Nanobody mutations against a Tox-PL domain-containing protein

The target is a Tox-PL domain-containing protein from Chitinophaga fulva.

Target sequence: MEKGRAPSFLENYFGRKFTYNLTIDQIKGRVGKPGDLGIVISIRGGGSAHVFNIYNNRGIIQFLDAQTGKVANLKDNYKVFGLLRTN

Starting nanobody, numbered sequentially along the chain: QVQLVESGGGLVQAGGSLRLSCAASGSVLSNAIVGWYRQAPGKQRELVATINAYGLTSYADSVKGRFTISRDNAKNTVYLQMNSLKPEDTAVYYCRHLQLYGDDASDYWGQGTQVTVSS

In silico complex, binder last:
Amino acid sequence: MEKGRAPSFLENYFGRKFTYNLTIDQIKGRVGKPGDLGIVISIRGGGSAHVFNIYNNRGIIQFLDAQTGKVANLKDNYKVFGLLRTN
Amino acid sequence: QVQLVESGGGLVQAGGSLRLSCAASGSVLSNAIVGWYRQAPGKQRELVATINAYGLTSYADSVKGRFTISRDNAKNTVYLQMNSLKPEDTAVYYCRHLQLYGDDASDYWGQGTQVTVSS
Repeated sequence: MEKGRAPSFLENYFGRKFTYNLTIDQIKGRVGKPGDLGIVISIRGGGSAHVFNIYNNRGIIQFLDAQTGKVANLKDNYKVFGLLRTN
Repeated sequence: QVQLVESGGGLVQAGGSLRLSCAASGSVLSNAIVGWYRQAPGKQRELVATINAYGLTSYADSVKGRFTISRDNAKNTVYLQMNSLKPEDTAVYYCRHLQLYGDDASDYWGQGTQVTVSS
């Protein structure tokens, strides 16, 4: 068992890197096909971060909060977004 | 702490099927990405399939259409159904559990189970 920061462990898990400094619209464009899946990292002004899933569900793009199992709150004062595609 | 135990490996003829299980015990978080890696002799370990907390899955191109990952939350067990097996699927298969909490992660590996596909 190892502990660490979620972004680096996710990159190691999938063998891919986050792309940072994306707008929400740019993130949606990168999951434009039905079934496209990814992980969004959202960083607040104070430096705290939260990880969401993004899923193109038959043309409808959903941001899912993995901790709550519900739709992600994108208005929670996030300043920087990054995306890691997982499929 | 989490312990992972893989099972279901073995020897099978090409074209056959196997079902691997990854049973997790301990303090398993629902916010986890679970997947299977494999490592053939002399090769790098590669990601085969993943399933996230929402049941959304992804697969390596080499196994799409033949392998299916699923989970049973009541048993804390993740499965890999492997159909139409080929000799190139021969490898040690590892379960990996990435548990996420906020911006922190805990990373767990199983000990592996051998799959041998004879021609």

All structures and effects on binding described here are computed predictions, not measurements.

1. In the nanobody's CDR3, D103 forms a salt bridge with target R5, a backbone hydrogen bond with A6 and a contact with A49. Is the D103L variant worse at binding than the starting design, the initial reference? Prediction: No, they're comparable, and the reference stays. Leucine keeps the backbone bond and lies against target R5, P7, I41 and A49, so added nonpolar contact may offset the lost salt bridge.

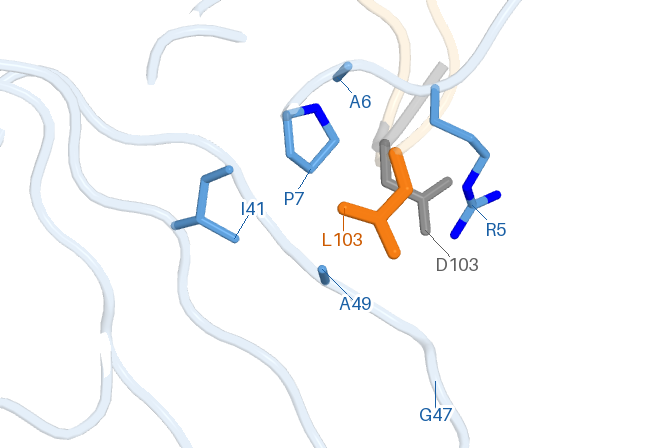
D103L beside target R5, A6, P7, I41 and A49, with the old side chain gray, the new one orange and target residues blue. Throughout, dashed lines are the polar contacts of just the one model drawn; the text counts only contacts that most of the models share.

2. In CDR3, R96 hydrogen-bonds to target N12 and Y13, while A105 pairs with the backbone of target G4 and touches A6 and F9. What is the expected affinity change for R96Y/A105S? Prediction: A large decrease. The variant cannot be placed reliably on the target. Losing arginine's bonding or putting a hydroxyl in a nonpolar spot could each be responsible.

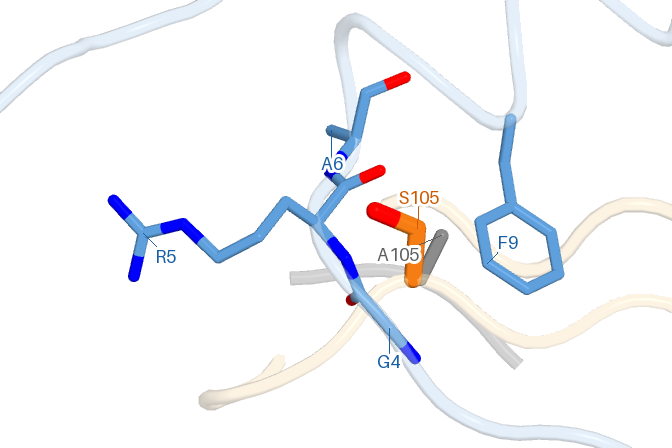
A105S, overlaid on the earlier design's pose, with target G4, R5, A6 and F9.

3. V34 in CDR1 only grazes target Y13, and nanobody D103 still pairs with target R5. Is V34S/D103L deleterious to binding? Prediction: No; it is advantageous, and this design becomes the reference. L103 repeats its contacts from design 1, and framework L47 now reaches target Y13. Since D103L alone is neutral, V34S seems to matter, by itself or with the leucine. Serine hardly touches the target, so its contacts do not explain why.

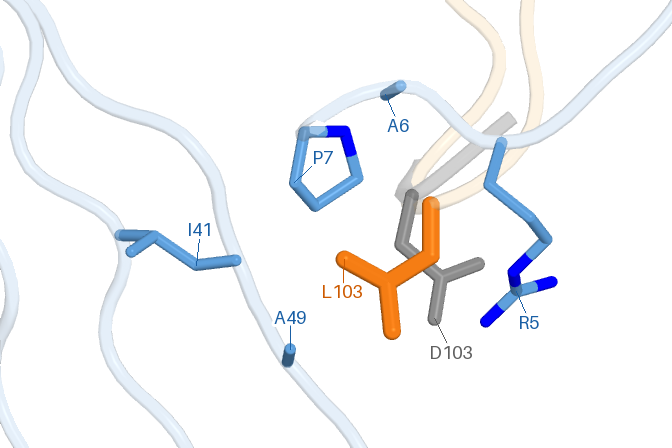
D103L among target R5, A6, P7, I41 and A49.

4. S58 in CDR2 rests against target N87. True or false: compared with the reference, S58L changes binding very little. Prediction: True, and serine stays. Leucine additionally reaches target L37 and T86, but nanobody L47 and T50 lose touch with target F14, among other shifts. The gains and losses may cancel.

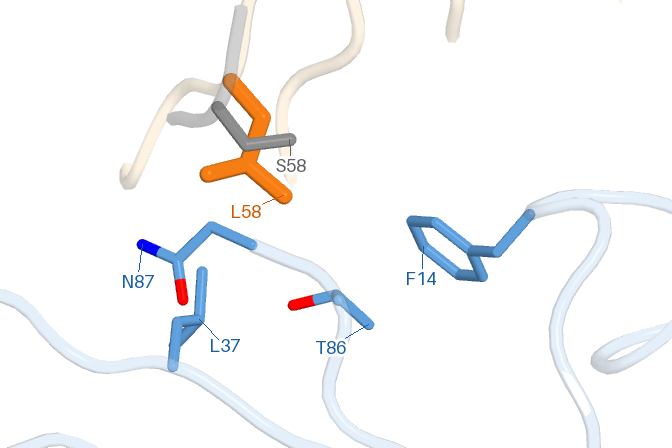
S58L near target F14, L37, T86 and N87.

5. L56 in CDR2 contacts target L37 and Y55, and L98 in CDR3 sits against the target's helical F9, L10 and Y13. Is L56V/L98F worse at binding than the reference? Prediction: Yes, far worse. No dependable model of the complex emerges. Valine may be too short for its patch or phenylalanine too bulky beside the helix, but the two effects cannot be separated.

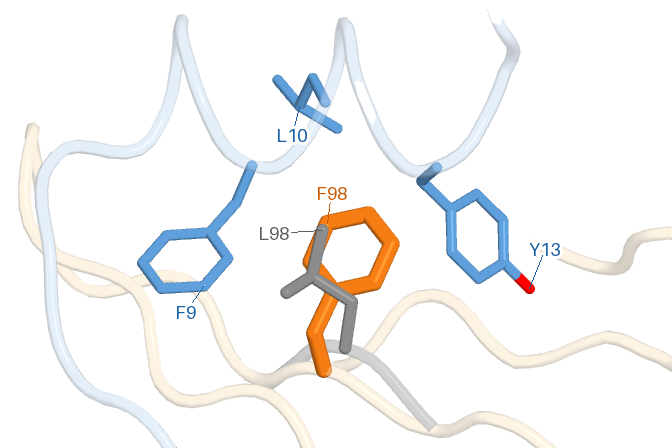
L98F with target F9, L10 and Y13.

6. Nanobody A105 lies against target A6 and F9, its backbone bonded to target G4. What is the expected affinity change for A105E? Prediction: A large decrease. The binding arrangement becomes uncertain, leaving no new contacts to interpret. A snug, nonpolar site that suits a methyl group probably cannot accommodate a long, charged side chain.

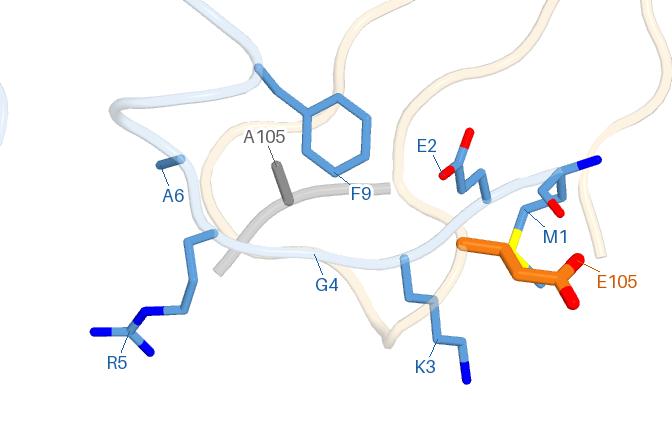
A105E, overlaid on the earlier design's pose, with target M1 through A6 and F9.

7. Y54 in CDR2 touches target N53 and L64 and hydrogen-bonds to the backbone of target D65, A66 and G69. Is Y54F deleterious to binding? Prediction: No; it is advantageous, and the mutation joins the reference. The ring stays against target L64, D65 and A66 without those bonds. Burying a hydroxyl costs it its bonds to water, and the tyrosine may not have repaid that cost.

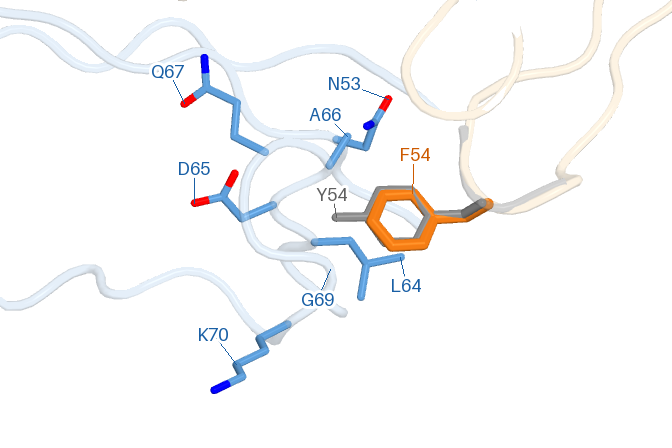
Y54F beside target N53, L64, D65, A66 and G69.

8. In CDR2, T50 contacts target Y13 and F14, and L56 contacts target L37 and Y55. True or false: T50F/L56F changes binding very little. Prediction: True, so neither mutation is kept. F50 meets target F14, L37 and T86 but leaves Y13, while F56 adds target L64. This surface seems to have room for rings without rewarding the pair.

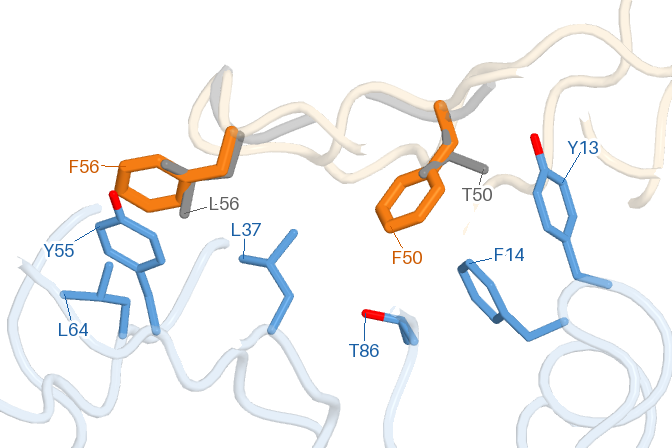
T50F/L56F with target Y13, F14, L37, Y55, L64 and T86.

9. D107 in CDR3 touches target F9 and shares a backbone hydrogen bond with target E2, bringing two negative charges close. Is D107I worse at binding than the reference? Prediction: Yes, far worse. Isoleucine keeps the bond and removes the repulsion, but nanobody I33 loses its contact with target Y13, and nanobody G35 and Y37 lose their hydrogen bonds to it. A loosened hold on that tyrosine probably outweighs any local relief.

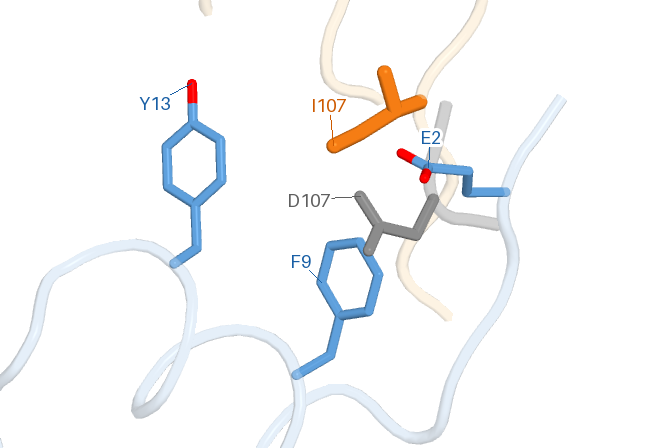
D107I near target E2, F9 and Y13.

10. N52 in CDR2 only brushes target L37 and N53. What is the expected affinity change for N52M? Prediction: An increase, making this the new reference. Methionine makes only light contact with target F14, L37, N53 and T86. Elsewhere, nanobody S34 and T50 gain hydrogen bonds to target Y13 as R96 loses one, and nanobody A53 reaches target A66. The benefit may be indirect, with a flexible, nonpolar side chain letting its neighbours settle.

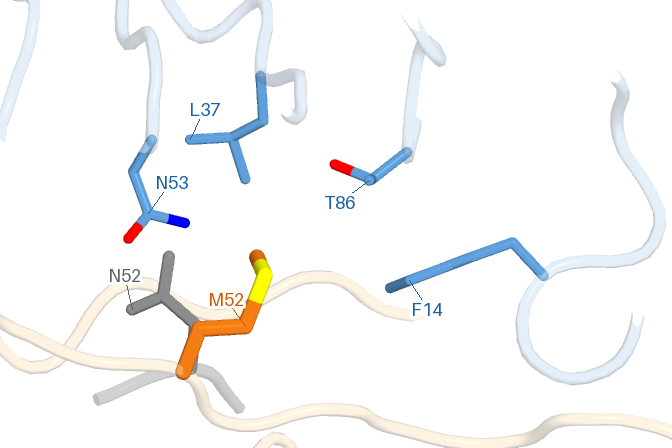
N52M among target F14, L37, N53 and T86.

11. Nanobody R96 bonds to target N12 and leans on Y13, while nanobody D107 lies by target E2 and F9. Is R96F/D107K deleterious to binding? Prediction: Yes, strongly deleterious. Lysine forms a salt bridge with target E2, but the N12 bond disappears, as do links from nanobody I33, S34 and G35 to target Y13. Charge pairing apparently cannot make up for these losses, and either mutation could be at fault.

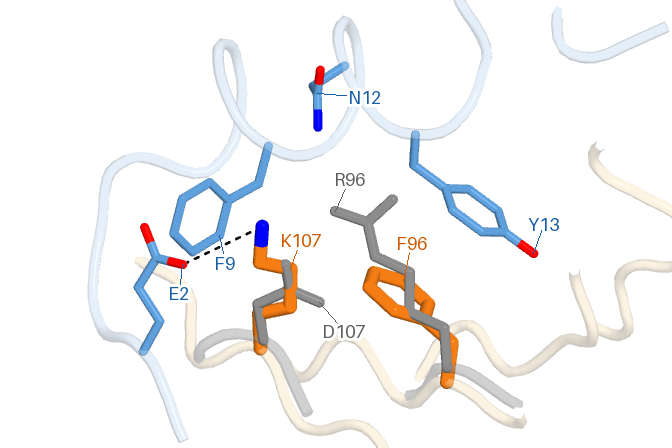
R96F/D107K with target E2, F9, N12 and Y13.

12. In CDR3, S106 skims target E2 and K3, and R96 engages target N12 and Y13. True or false: R96Q/S106I changes binding very little. Prediction: False; binding deteriorates sharply. Isoleucine reaches target M1, and glutamine stays against target Y13 without bonding to N12. Every design replacing R96 fares badly, which suggests the arginine matters, although it is never changed alone.

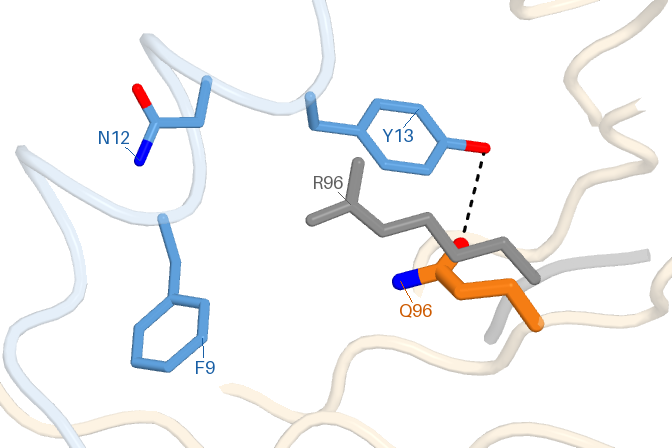
R96Q beside target F9, N12 and Y13.

13. Nanobody S34 hydrogen-bonds through its backbone to target Y13. Is S34Y worse at binding than the reference? Prediction: No, they're comparable, and serine is retained. Tyrosine makes the same bond, and nanobody N31 gains contact with target Q67. A contact made by the main chain plausibly tolerates side chains of very different size.

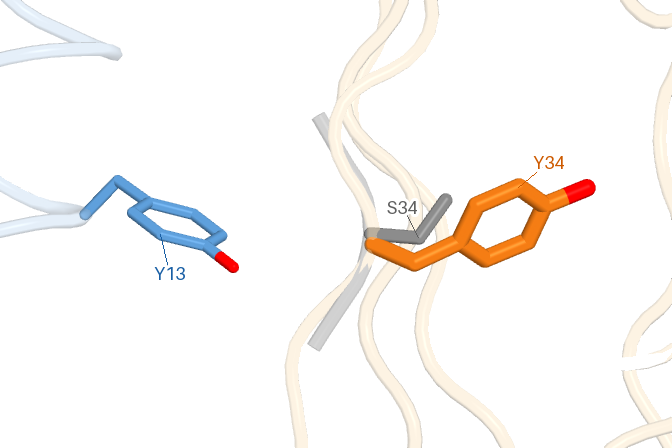
S34Y next to target Y13.

14. Nanobody L56 now covers target L37, N53 and Y55. What is the expected affinity change for L56G? Prediction: A decrease. Glycine scarcely reaches target L37, and although some contacts appear elsewhere, nanobody A53 and F54 both leave target A66. A sizeable nonpolar side chain probably covers these target strands and steadies CDR2.

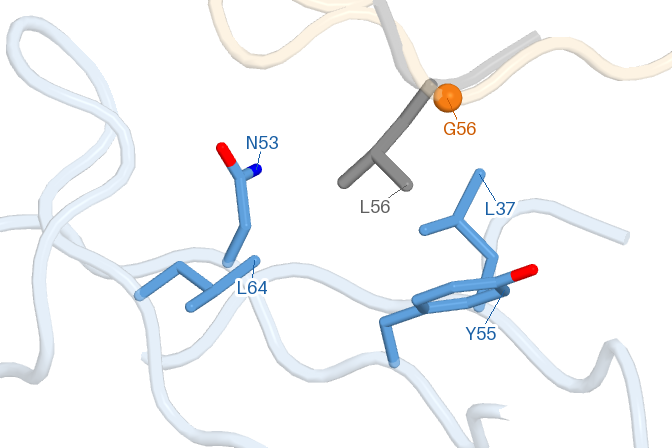
L56G with target L37, N53, Y55 and L64.

15. Nanobody T50 hydrogen-bonds to target Y13 and nestles against both Y13 and F14. Is T50G deleterious to binding? Prediction: Yes, deleterious. Only a faint contact with target Y13 remains at this position. Removing the side chain likely leaves a gap beside the two rings, as well as costing the bond.

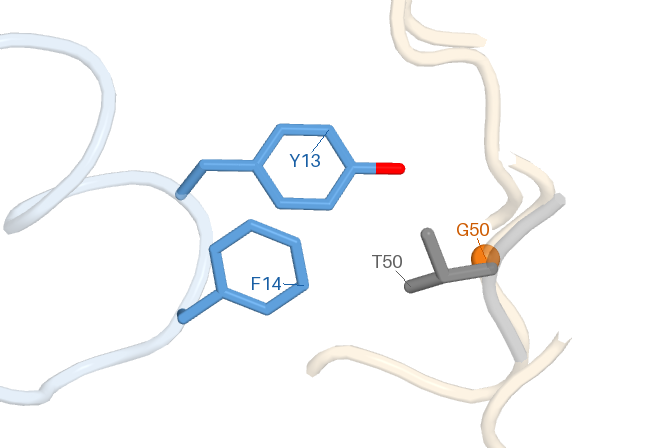
T50G beside target Y13 and F14.

16. In CDR3, L100 touches target L10, and Y108 touches target M1. True or false: L100D/Y108E changes binding very little. Prediction: False; binding deteriorates. Aspartate bonds to target Q67 instead, glutamate finds no lasting partner, and contacts around target Y13 rearrange. Nanobody Y101 gains target I39 and N53, but this seems too little to offset trading two hydrophobic contacts for charges.

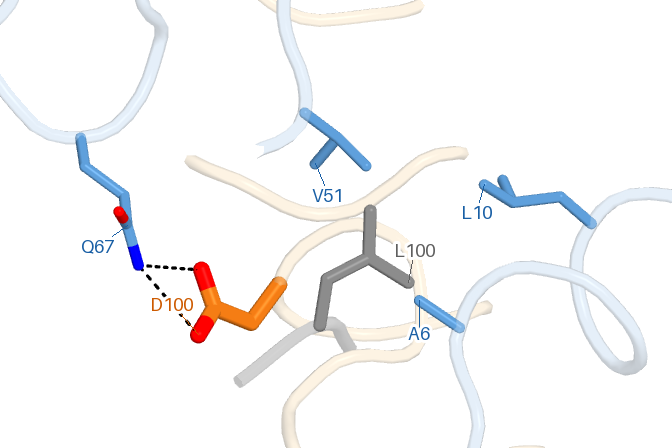
L100D near target A6, L10, V51 and Q67.

17. In CDR3, L98 rests on target F9, L10 and Y13, while G102 passes lightly by target A6, A49 and V51. Is L98F/G102R worse at binding than the reference? Prediction: Yes, far worse. Phenylalanine keeps leucine's partners and arginine finds no stable contact, but the nanobody shifts, and its S34, G35 and Y37 lose their bonds to target Y13. Crowding by either larger residue could be the cause.

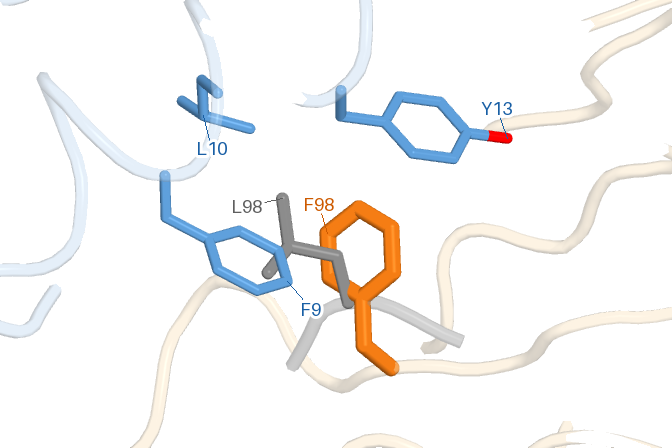
L98F against target F9, L10 and Y13.

The best design overall is design 10, which carries V34S/N52M/Y54F/D103L and is predicted to bind far better than the starting nanobody.

Final sequence: QVQLVESGGGLVQAGGSLRLSCAASGSVLSNAISGWYRQAPGKQRELVATIMAFGLTSYADSVKGRFTISRDNAKNTVYLQMNSLKPEDTAVYYCRHLQLYGLDASDYWGQGTQVTVSS

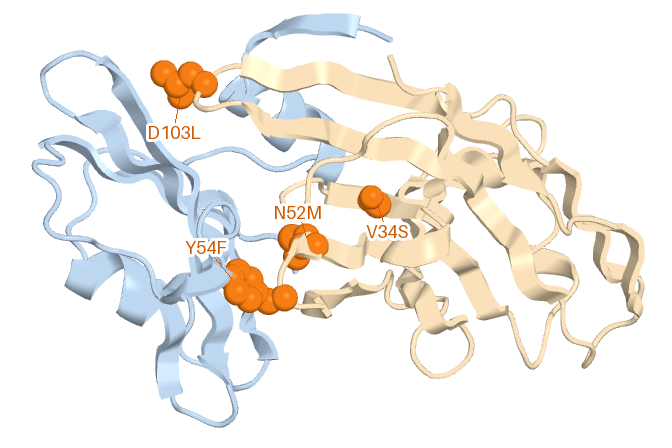
The final complex, with the target pale blue, the nanobody pale orange and side chains that differ from the start as orange spheres.

The predictions favor a binder that surrounds the target's helical F9, L10, Y13 and F14. Target Y13 is central, held by hydrogen bonds from nanobody S34, G35, Y37 and T50 and flanked by I33, L47, R96 and L98. They also favor keeping arginine at 96 and leucines at 98 and 100, though that evidence comes from paired mutations.

Along the target's N-terminal segment, CDR3 makes backbone bonds through positions 103, 105 and 107. Leucine or aspartate serves at 103, while the predictions prefer a small alanine at 105 and aspartate at 107, despite the nearby like charge. In CDR2 they favor methionine at 52, phenylalanine over tyrosine at 54 and a substantial hydrophobic residue at 56. At 34 in CDR1, serine and tyrosine do about equally well.

The modelled outcomes argue against glycine at 50 or 56, glutamate at 105, isoleucine at 107, added bulk at 98 and 102 together, and local gains that loosen the hold on target Y13.